# Mutations in a minibinder designed against ApaG

The target is protein ApaG from Burkholderiales.

Target sequence: MSNPSFRVDVQVTYLPHESAPDDELWGFAYTITITNTGDIAAQLMGRHWVIDDSRGNHQEVKGLGVVGKQPYLQPGESFQYTSGTRIKSPIGSMQGCYFCIADDTTVFETVIPAFALKAEGEETARVLH

Starting binder sequence: HRLTDEELVEIGLEEFKEEVDPNGRLDFVAELLVPPHRKAGKAYVQLHVVSLTTGKTYTAVALIDLATGEVLELAVYDDFRNI

Backbone model:
């Protein structure tokens, strides 16, 4: 009897150089570490992101893999990648899941709890060069 | 009787059509992205699917029972953004 499980850890960075507030665009990088915390090898097959901003804009992204890969992780192994998104407000959130298949063909979803996308612009706008 | 790669593609494509185009209004072609992975009496099949009617493209994963030909799971993706 298998117990497939991945853990997801997320770090978010605001990207002022990938942002254009005058054009209502704020860019963020997110670095995700995915760890197999289960007792069986499993493969990340696809991803589903839900992205919301503070102005009512909603985006969904569904695709195979992450960064062009479908990581296959043994128990205790980790995979780390960085990707990015732009939203139409300085504050928003991302959440989603990964579609995964264990070595015994058990299908499971790995939940990505919602995390904040917060620009530093309000504070940095007062800090003059 | 062992399901061939071509039979697995056909099974996956038919389930895809029922999900995406249940009224049968569109024409599709499908091909494997990678060879099917067979394990534990099941296969998963990764497809690139194109609508000949609209030009829209999709990717999909189907998990198929090798003994019955039943599609146990289907995940359809229609987002081609690389981010």
């Amino acid at each position: 009897m298998s117990n497939p499980s991945f853990r997801v850890d997320v770090q978010v960075t605001y990207l002022p150089h990938e942002s254009a507030p005058d054009d209502e665009l704020w860019g963020f990088a997110y670095t995700i570490t995915i760890t197999n915390t289960g007792d069986i090898a499993a493969q990340l097959m696809g991803r589903h992101w839900v992205i919301d901003d503070s102005r009512g804009n909603h985006q969904e992204v569904k695709g195979l893999g992450v960064v062009g890969k479908q990581p296959y992780l043994q128990p205790g192994e980790s995979f780390q990648y960085t990707s990015g998104t732009r939203i139409k407000s300085p504050i928003g959130s991302m959440q989603g899941c990964y579609f995964c298949i264990a070595d015994d063909t058990t299908v499971f979803e790995t939940v990505i709890p919602a995390f904040a996308l917060k620009a530093e612009g309000e504070e940095t706008a007062r800090v003059l060069h | 009787h062992r399901l061939t790669d071509e039979e697995l593609v056909e099974i996956g494509l038919e389930e895809f059509k029922e999900e995406v185009d249940p009224n049968g209004r569109l024409d599709f072609v499908a091909e494997l992205l990678v060879p099917p992975h067979r394990k534990a009496g099941k296969a998963y099949v990764q497809l690139h699917v194109v609508s000949l009617t609209t030009g829209k493209t999709y990717t999909a994963v189907a998990l198929i029972d090798l003994a019955t030909g039943e599609v146990l799971e289907l995940a359809v993706y229609d987002d081609f953004r690389n981010i």

All structures and changes in binding described here are predicted, not measured.

## Trial 1: Histidine in place of Thr59

Once histidine replaces the binder's Thr59, affinity is predicted to be lower. Thr59, on strand 4, rests against target Leu64, and the variant has no reliable bound arrangement. The larger ring may fit poorly there. The starting design remains the current lead.

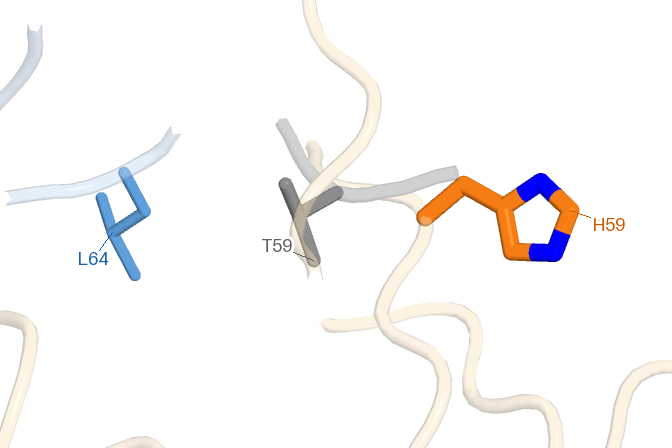
Histidine (new side chain, orange) in place of Thr59 (old side chain, gray), with target Leu64 (blue). Dashes in these pictures mark polar contacts in a single prediction; the text goes by what most predictions agree on, which may be fewer bonds.

## Trial 2: Phenylalanine in place of Tyr44 and Leu63

Carrying phenylalanine at binder positions 44 and 63, the modelled complex appears less stable than the current lead. Tyr44 lies against target Ile101, while Leu63 grazes target Thr105 and Val107. The variant's placement is uncertain, and neither mutation can be singled out.

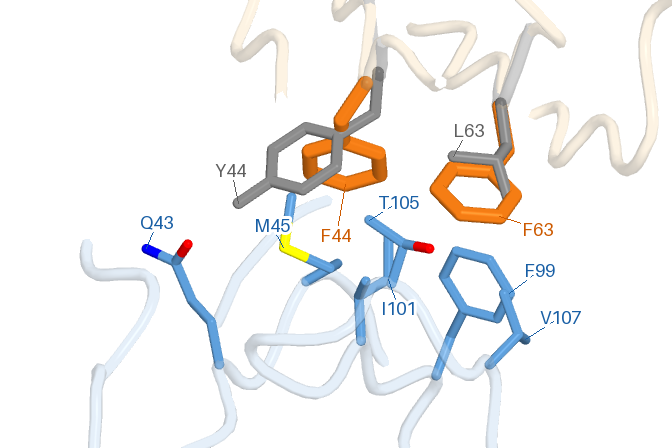
Phenylalanine in place of Tyr44 and Leu63, overlaid on the earlier pose, with target Ile101, Thr105 and Val107.

## Trial 3: Aspartate in place of Ala40

With aspartate in place of the binder's Ala40, predicted binding moves downward. This loop alanine only brushes target Thr105. The new contacts are uncertain, but an acid may be repelled by target Asp103 and Asp104.

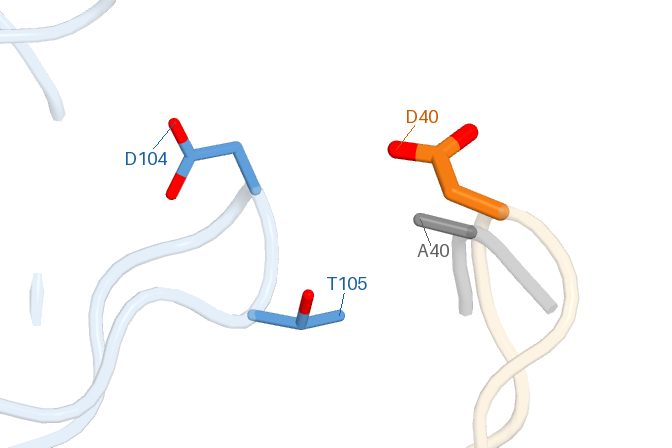
Aspartate in place of Ala40, with target Asp104 and Thr105.

## Trial 4: Glutamate in place of His37

Once glutamate replaces His37 on binder strand 2, expected affinity is lower. His37 has no lasting contact with the target and the variant cannot be placed reliably, so contacts do not explain the loss.

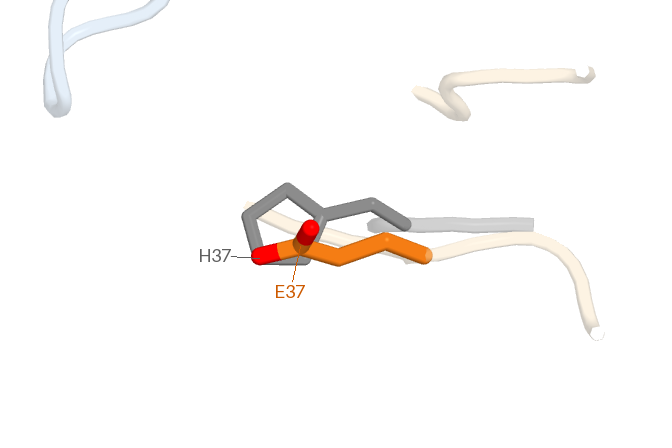
Glutamate in place of His37, with no target residue close enough to draw.

## Trial 5: Tyrosine in place of Lys39

Carrying tyrosine in place of the binder's Lys39, the predicted complex looks less stable than the current lead, and its geometry is uncertain. From strand 2, Lys39 forms a salt bridge with target Asp103. A neutral ring cannot supply that charge pairing, which probably accounts for the loss.

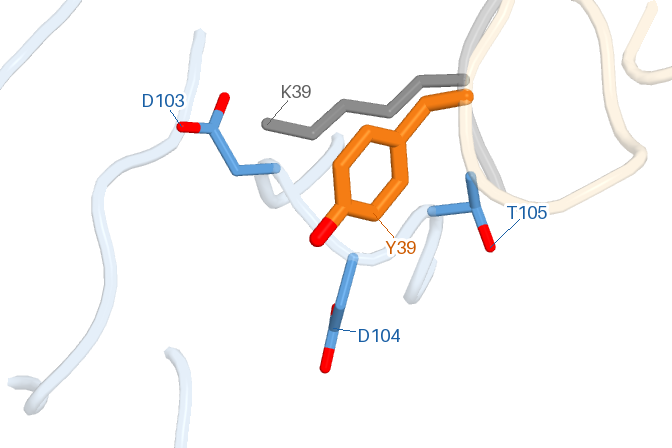
Tyrosine in place of Lys39, with target Asp103, Asp104 and Thr105.

## Trial 6: Asparagine at 40 and 42, tryptophan at 73, isoleucine at 75

With asparagine in place of the binder's Ala40 and Lys42, tryptophan in place of Glu73 and isoleucine in place of Ala75, computed binding moves downward. Lys42 hydrogen-bonds to target Thr105, while Glu73 and Ala75, on strand 5, meet target Val107 and Phe99 respectively. A lost hydrogen bond or crowding could be responsible, but no dependable structure emerges.

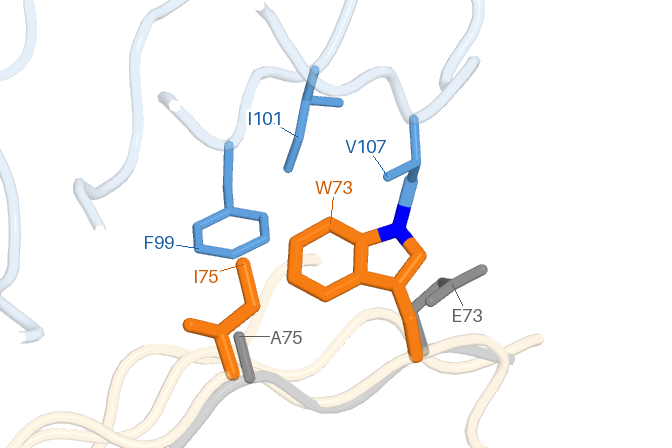
Tryptophan in place of Glu73 and isoleucine in place of Ala75, with target Phe99, Ile101 and Val107.

## Trial 7: Threonine at 34, glutamate at 37 and 59, tryptophan at 58

Once the binder has threonine in place of Val34, glutamate in place of His37 and Thr59, and tryptophan in place of Tyr58, predicted affinity is far higher. Of these positions, only 59 steadily touches the target, where glutamate rests on Leu64 as threonine does.

Hydrogen bonds appear elsewhere, in the binder's tail: Asp78 pairs backbone to backbone with target Lys62, Arg81 reaches target Gln59, and Asn82 makes a backbone bond with target Ser83. No single mutation can take the credit, and all four pass into the new current lead.

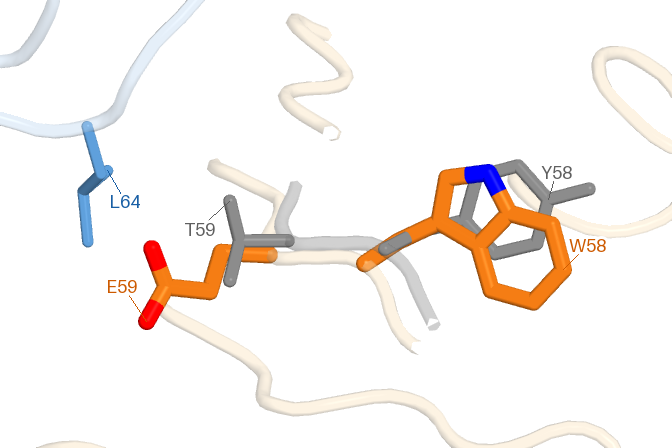
Glutamate in place of Thr59 and tryptophan in place of Tyr58, with target Leu64.

## Trial 8: Glutamate in place of Lys39

Carrying glutamate in place of the binder's Lys39, the modelled complex appears far less stable than the current lead. No reliable arrangement is found, but reversing the charge likely turns attraction to target Asp103 into repulsion. Together with trial 5, this argues for a positive charge here.

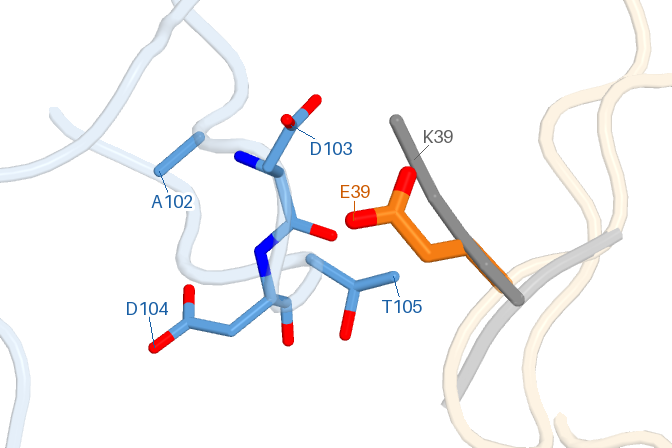
Glutamate in place of Lys39, overlaid on the earlier pose, with target Asp103, Asp104 and Thr105.

## Trial 9: Tyrosine in place of Trp58, histidine in place of Glu59

After tyrosine replaces the binder's Trp58 and histidine its Glu59, predicted binding moves sharply downward, with no trustworthy placement. Glu59 touches target Leu64, whereas Trp58 has no steady target partner. Trial 1 makes histidine the likelier cause, though this pair alone cannot establish that.

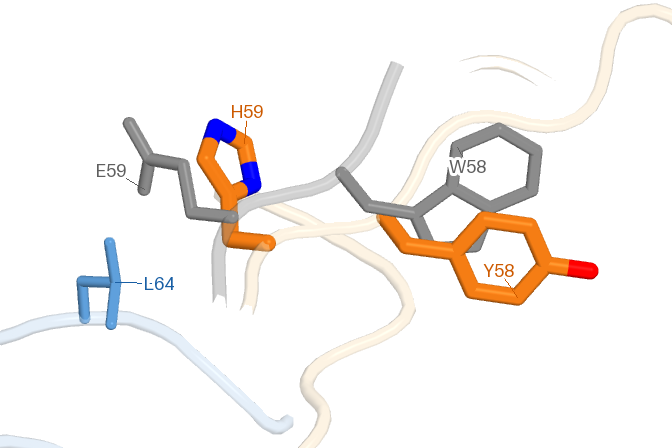
Histidine in place of Glu59 and tyrosine in place of Trp58, with target Leu64.

## Trial 10: Valine in place of Thr34, glutamate in place of Thr57

Once valine returns in place of the binder's Thr34 and glutamate replaces its Thr57, expected affinity is far higher. Neither loop position 34 nor position 57 on strand 4 holds a target contact before or after, so the contacts leave this gain unexplained. Both mutations join the current lead.

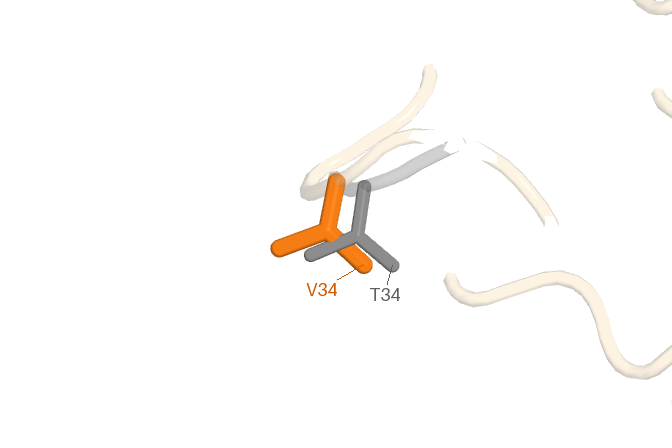
Valine in place of Thr34, with no target residue close enough to draw.

## Trial 11: Lysine in place of Ala67, glutamate in place of Arg81

Carrying lysine in place of the binder's Ala67 and glutamate in place of its Arg81, the computed complex appears far less stable than the current lead. Loop position 67 has no steady target contact either way. Position 81 keeps its backbone hydrogen bond with target Arg47 but loses the bond to target Gln59. The negative charge may matter more than that lost bond, although the lysine could also contribute.

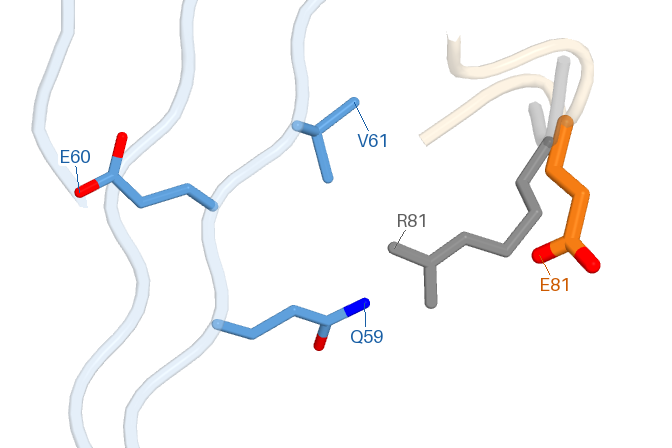
Glutamate in place of Arg81, with target Gln59, Glu60 and Val61.

## Trial 12: Tyrosine in place of Trp58

With only tyrosine in place of the binder's Trp58, predicted binding moves neither up nor down appreciably. Neither ring engages the target consistently, which adds to the suspicion of histidine in trial 9. The current lead keeps Trp58.

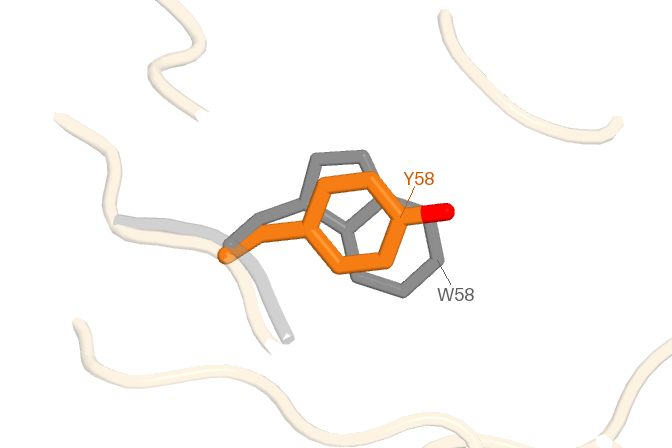
Tyrosine in place of Trp58, with no target residue close enough to draw.

## Trial 13: Tyrosine at 39 and 81, leucine at 77, tryptophan at 78

Once the binder has tyrosine in place of Lys39 and Arg81, leucine in place of Tyr77 and tryptophan in place of Asp78, predicted affinity is far lower. Tyr77, on strand 5, lies across target Gly46, Lys62, Gly63 and Leu64. Glycines leave backbone exposed, which a flat ring plausibly covers better than leucine. However, the salt-bridging lysine is also gone and the variant's placement is unreliable, so the cause stays open.

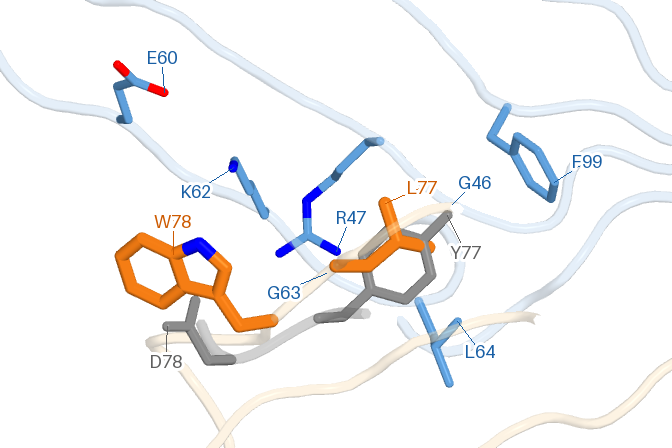
Leucine in place of Tyr77 and tryptophan in place of Asp78, with target Gly46, Lys62, Gly63 and Leu64.

## Trial 14: Methionine in place of Tyr44, lysine in place of Arg81

Carrying methionine in place of the binder's Tyr44 and lysine in place of its Arg81, the modelled complex appears about as stable as the current lead. Methionine touches target Met45 and Ile101, as tyrosine now does. Lysine keeps the backbone bond with target Arg47 but not the bond to target Gln59, suggesting that the latter is dispensable when the charge stays positive. Neither mutation is kept.

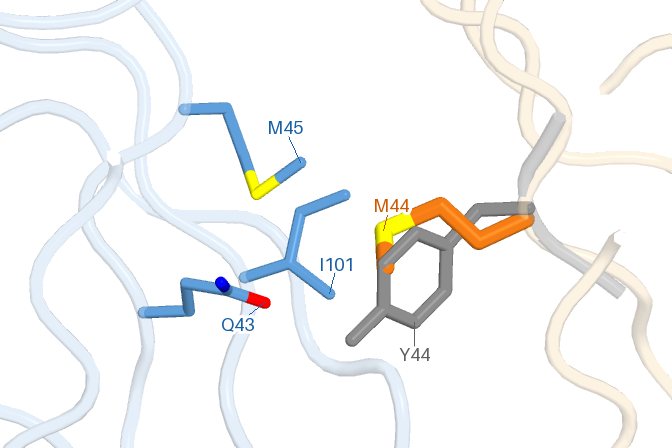
Methionine in place of Tyr44, with target Gln43, Met45 and Ile101.

## Trial 15: Phenylalanine in place of Gln46

With phenylalanine in place of Gln46 on binder strand 3, computed binding moves steeply downward. The glutamine hydrogen-bonds to target Gln70. The variant has no well-defined bound position, possibly because the ring adds bulk and cannot make that bond.

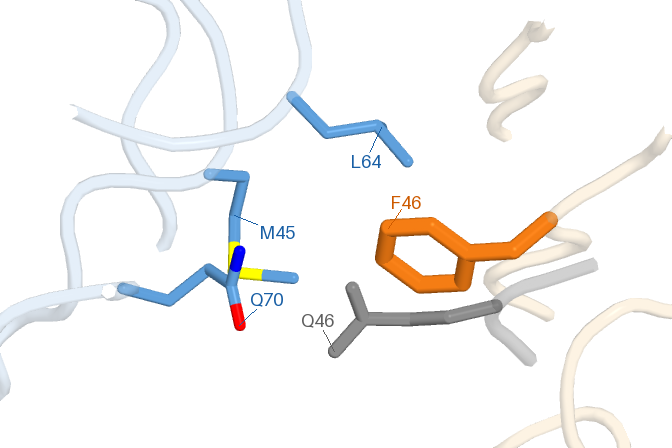
Phenylalanine in place of Gln46, with target Met45, Leu64 and Gln70.

## Trial 16: Isoleucine in place of Tyr44

Once isoleucine replaces Tyr44 on binder strand 3, affinity is predicted to be higher. Isoleucine keeps the contact with target Ile101 and gives up target Met45, while binder Ala40 now settles against target Asp104. A compact, beta-branched side chain suits a strand and may let the neighbouring loop approach more closely. The mutation enters the current lead.

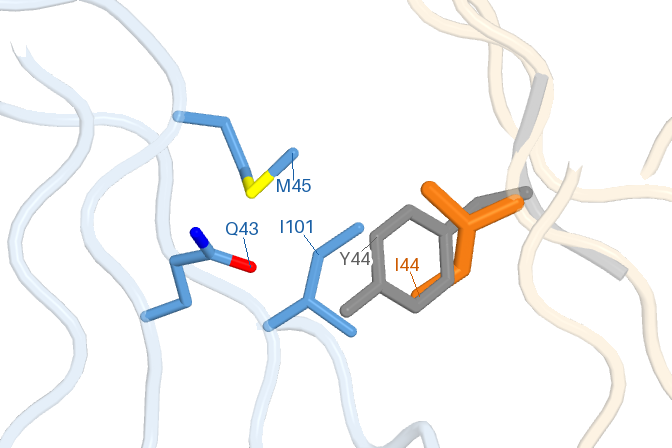
Isoleucine in place of Tyr44, with target Gln43, Met45 and Ile101.

## Trial 17: Asparagine in place of Asp78

Carrying asparagine in place of the binder's Asp78, the predicted complex appears about as stable as the current lead. Both residues bond to target Lys62 backbone to backbone, which probably explains why the charge matters little. Asp78 stays.

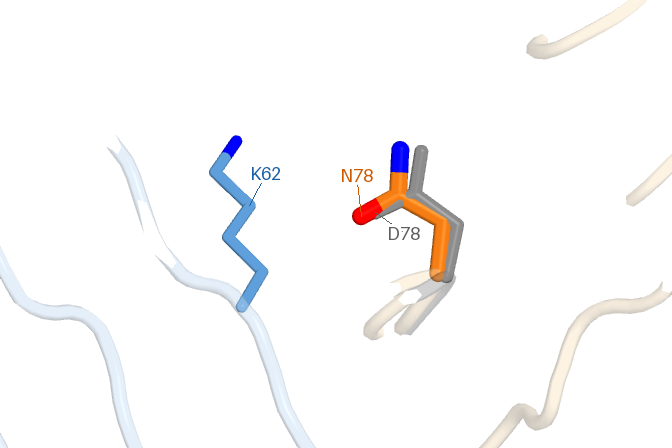
Asparagine in place of Asp78, with target Lys62.

## The final design and what ApaG wants

The best design overall comes from trial 16 and is predicted to bind far better than the start. It differs by Glu37, Ile44, Glu57, Trp58 and Glu59, and its interface is modelled with confidence.

Final sequence: HRLTDEELVEIGLEEFKEEVDPNGRLDFVAELLVPPERKAGKAIVQLHVVSLTTGKEWEAVALIDLATGEVLELAVYDDFRNI

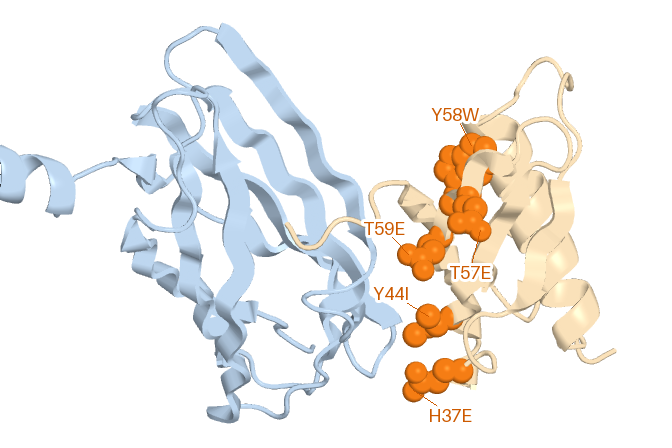
The whole final complex, with the target pale blue, the binder pale orange and side chains that differ from the start as orange spheres.

The predictions favor a positive side chain at binder position 39 facing target Asp103, a hydrogen-bonding glutamine at 46 facing target Gln70, and a compact hydrophobic residue at 44 against target Ile101. Binder Val61 and Ala75 cover target Phe99, Glu59 meets target Leu64, Lys42 bonds to target Thr105, and Tyr77 lies over the target's glycines, though none of their contributions is fully separated from the rest. The binder's tail adds backbone hydrogen bonds with target Arg47, Lys62 and Ser83, and appears to accept aspartate or asparagine at 78 and arginine or lysine at 81.

In the binder, the predictions disfavor acids at 39, 40 and probably 81, tyrosine at 39, phenylalanine at 46 and histidine at 59. They also favor attention to positions without steady target contacts, since both large predicted gains include mutations there.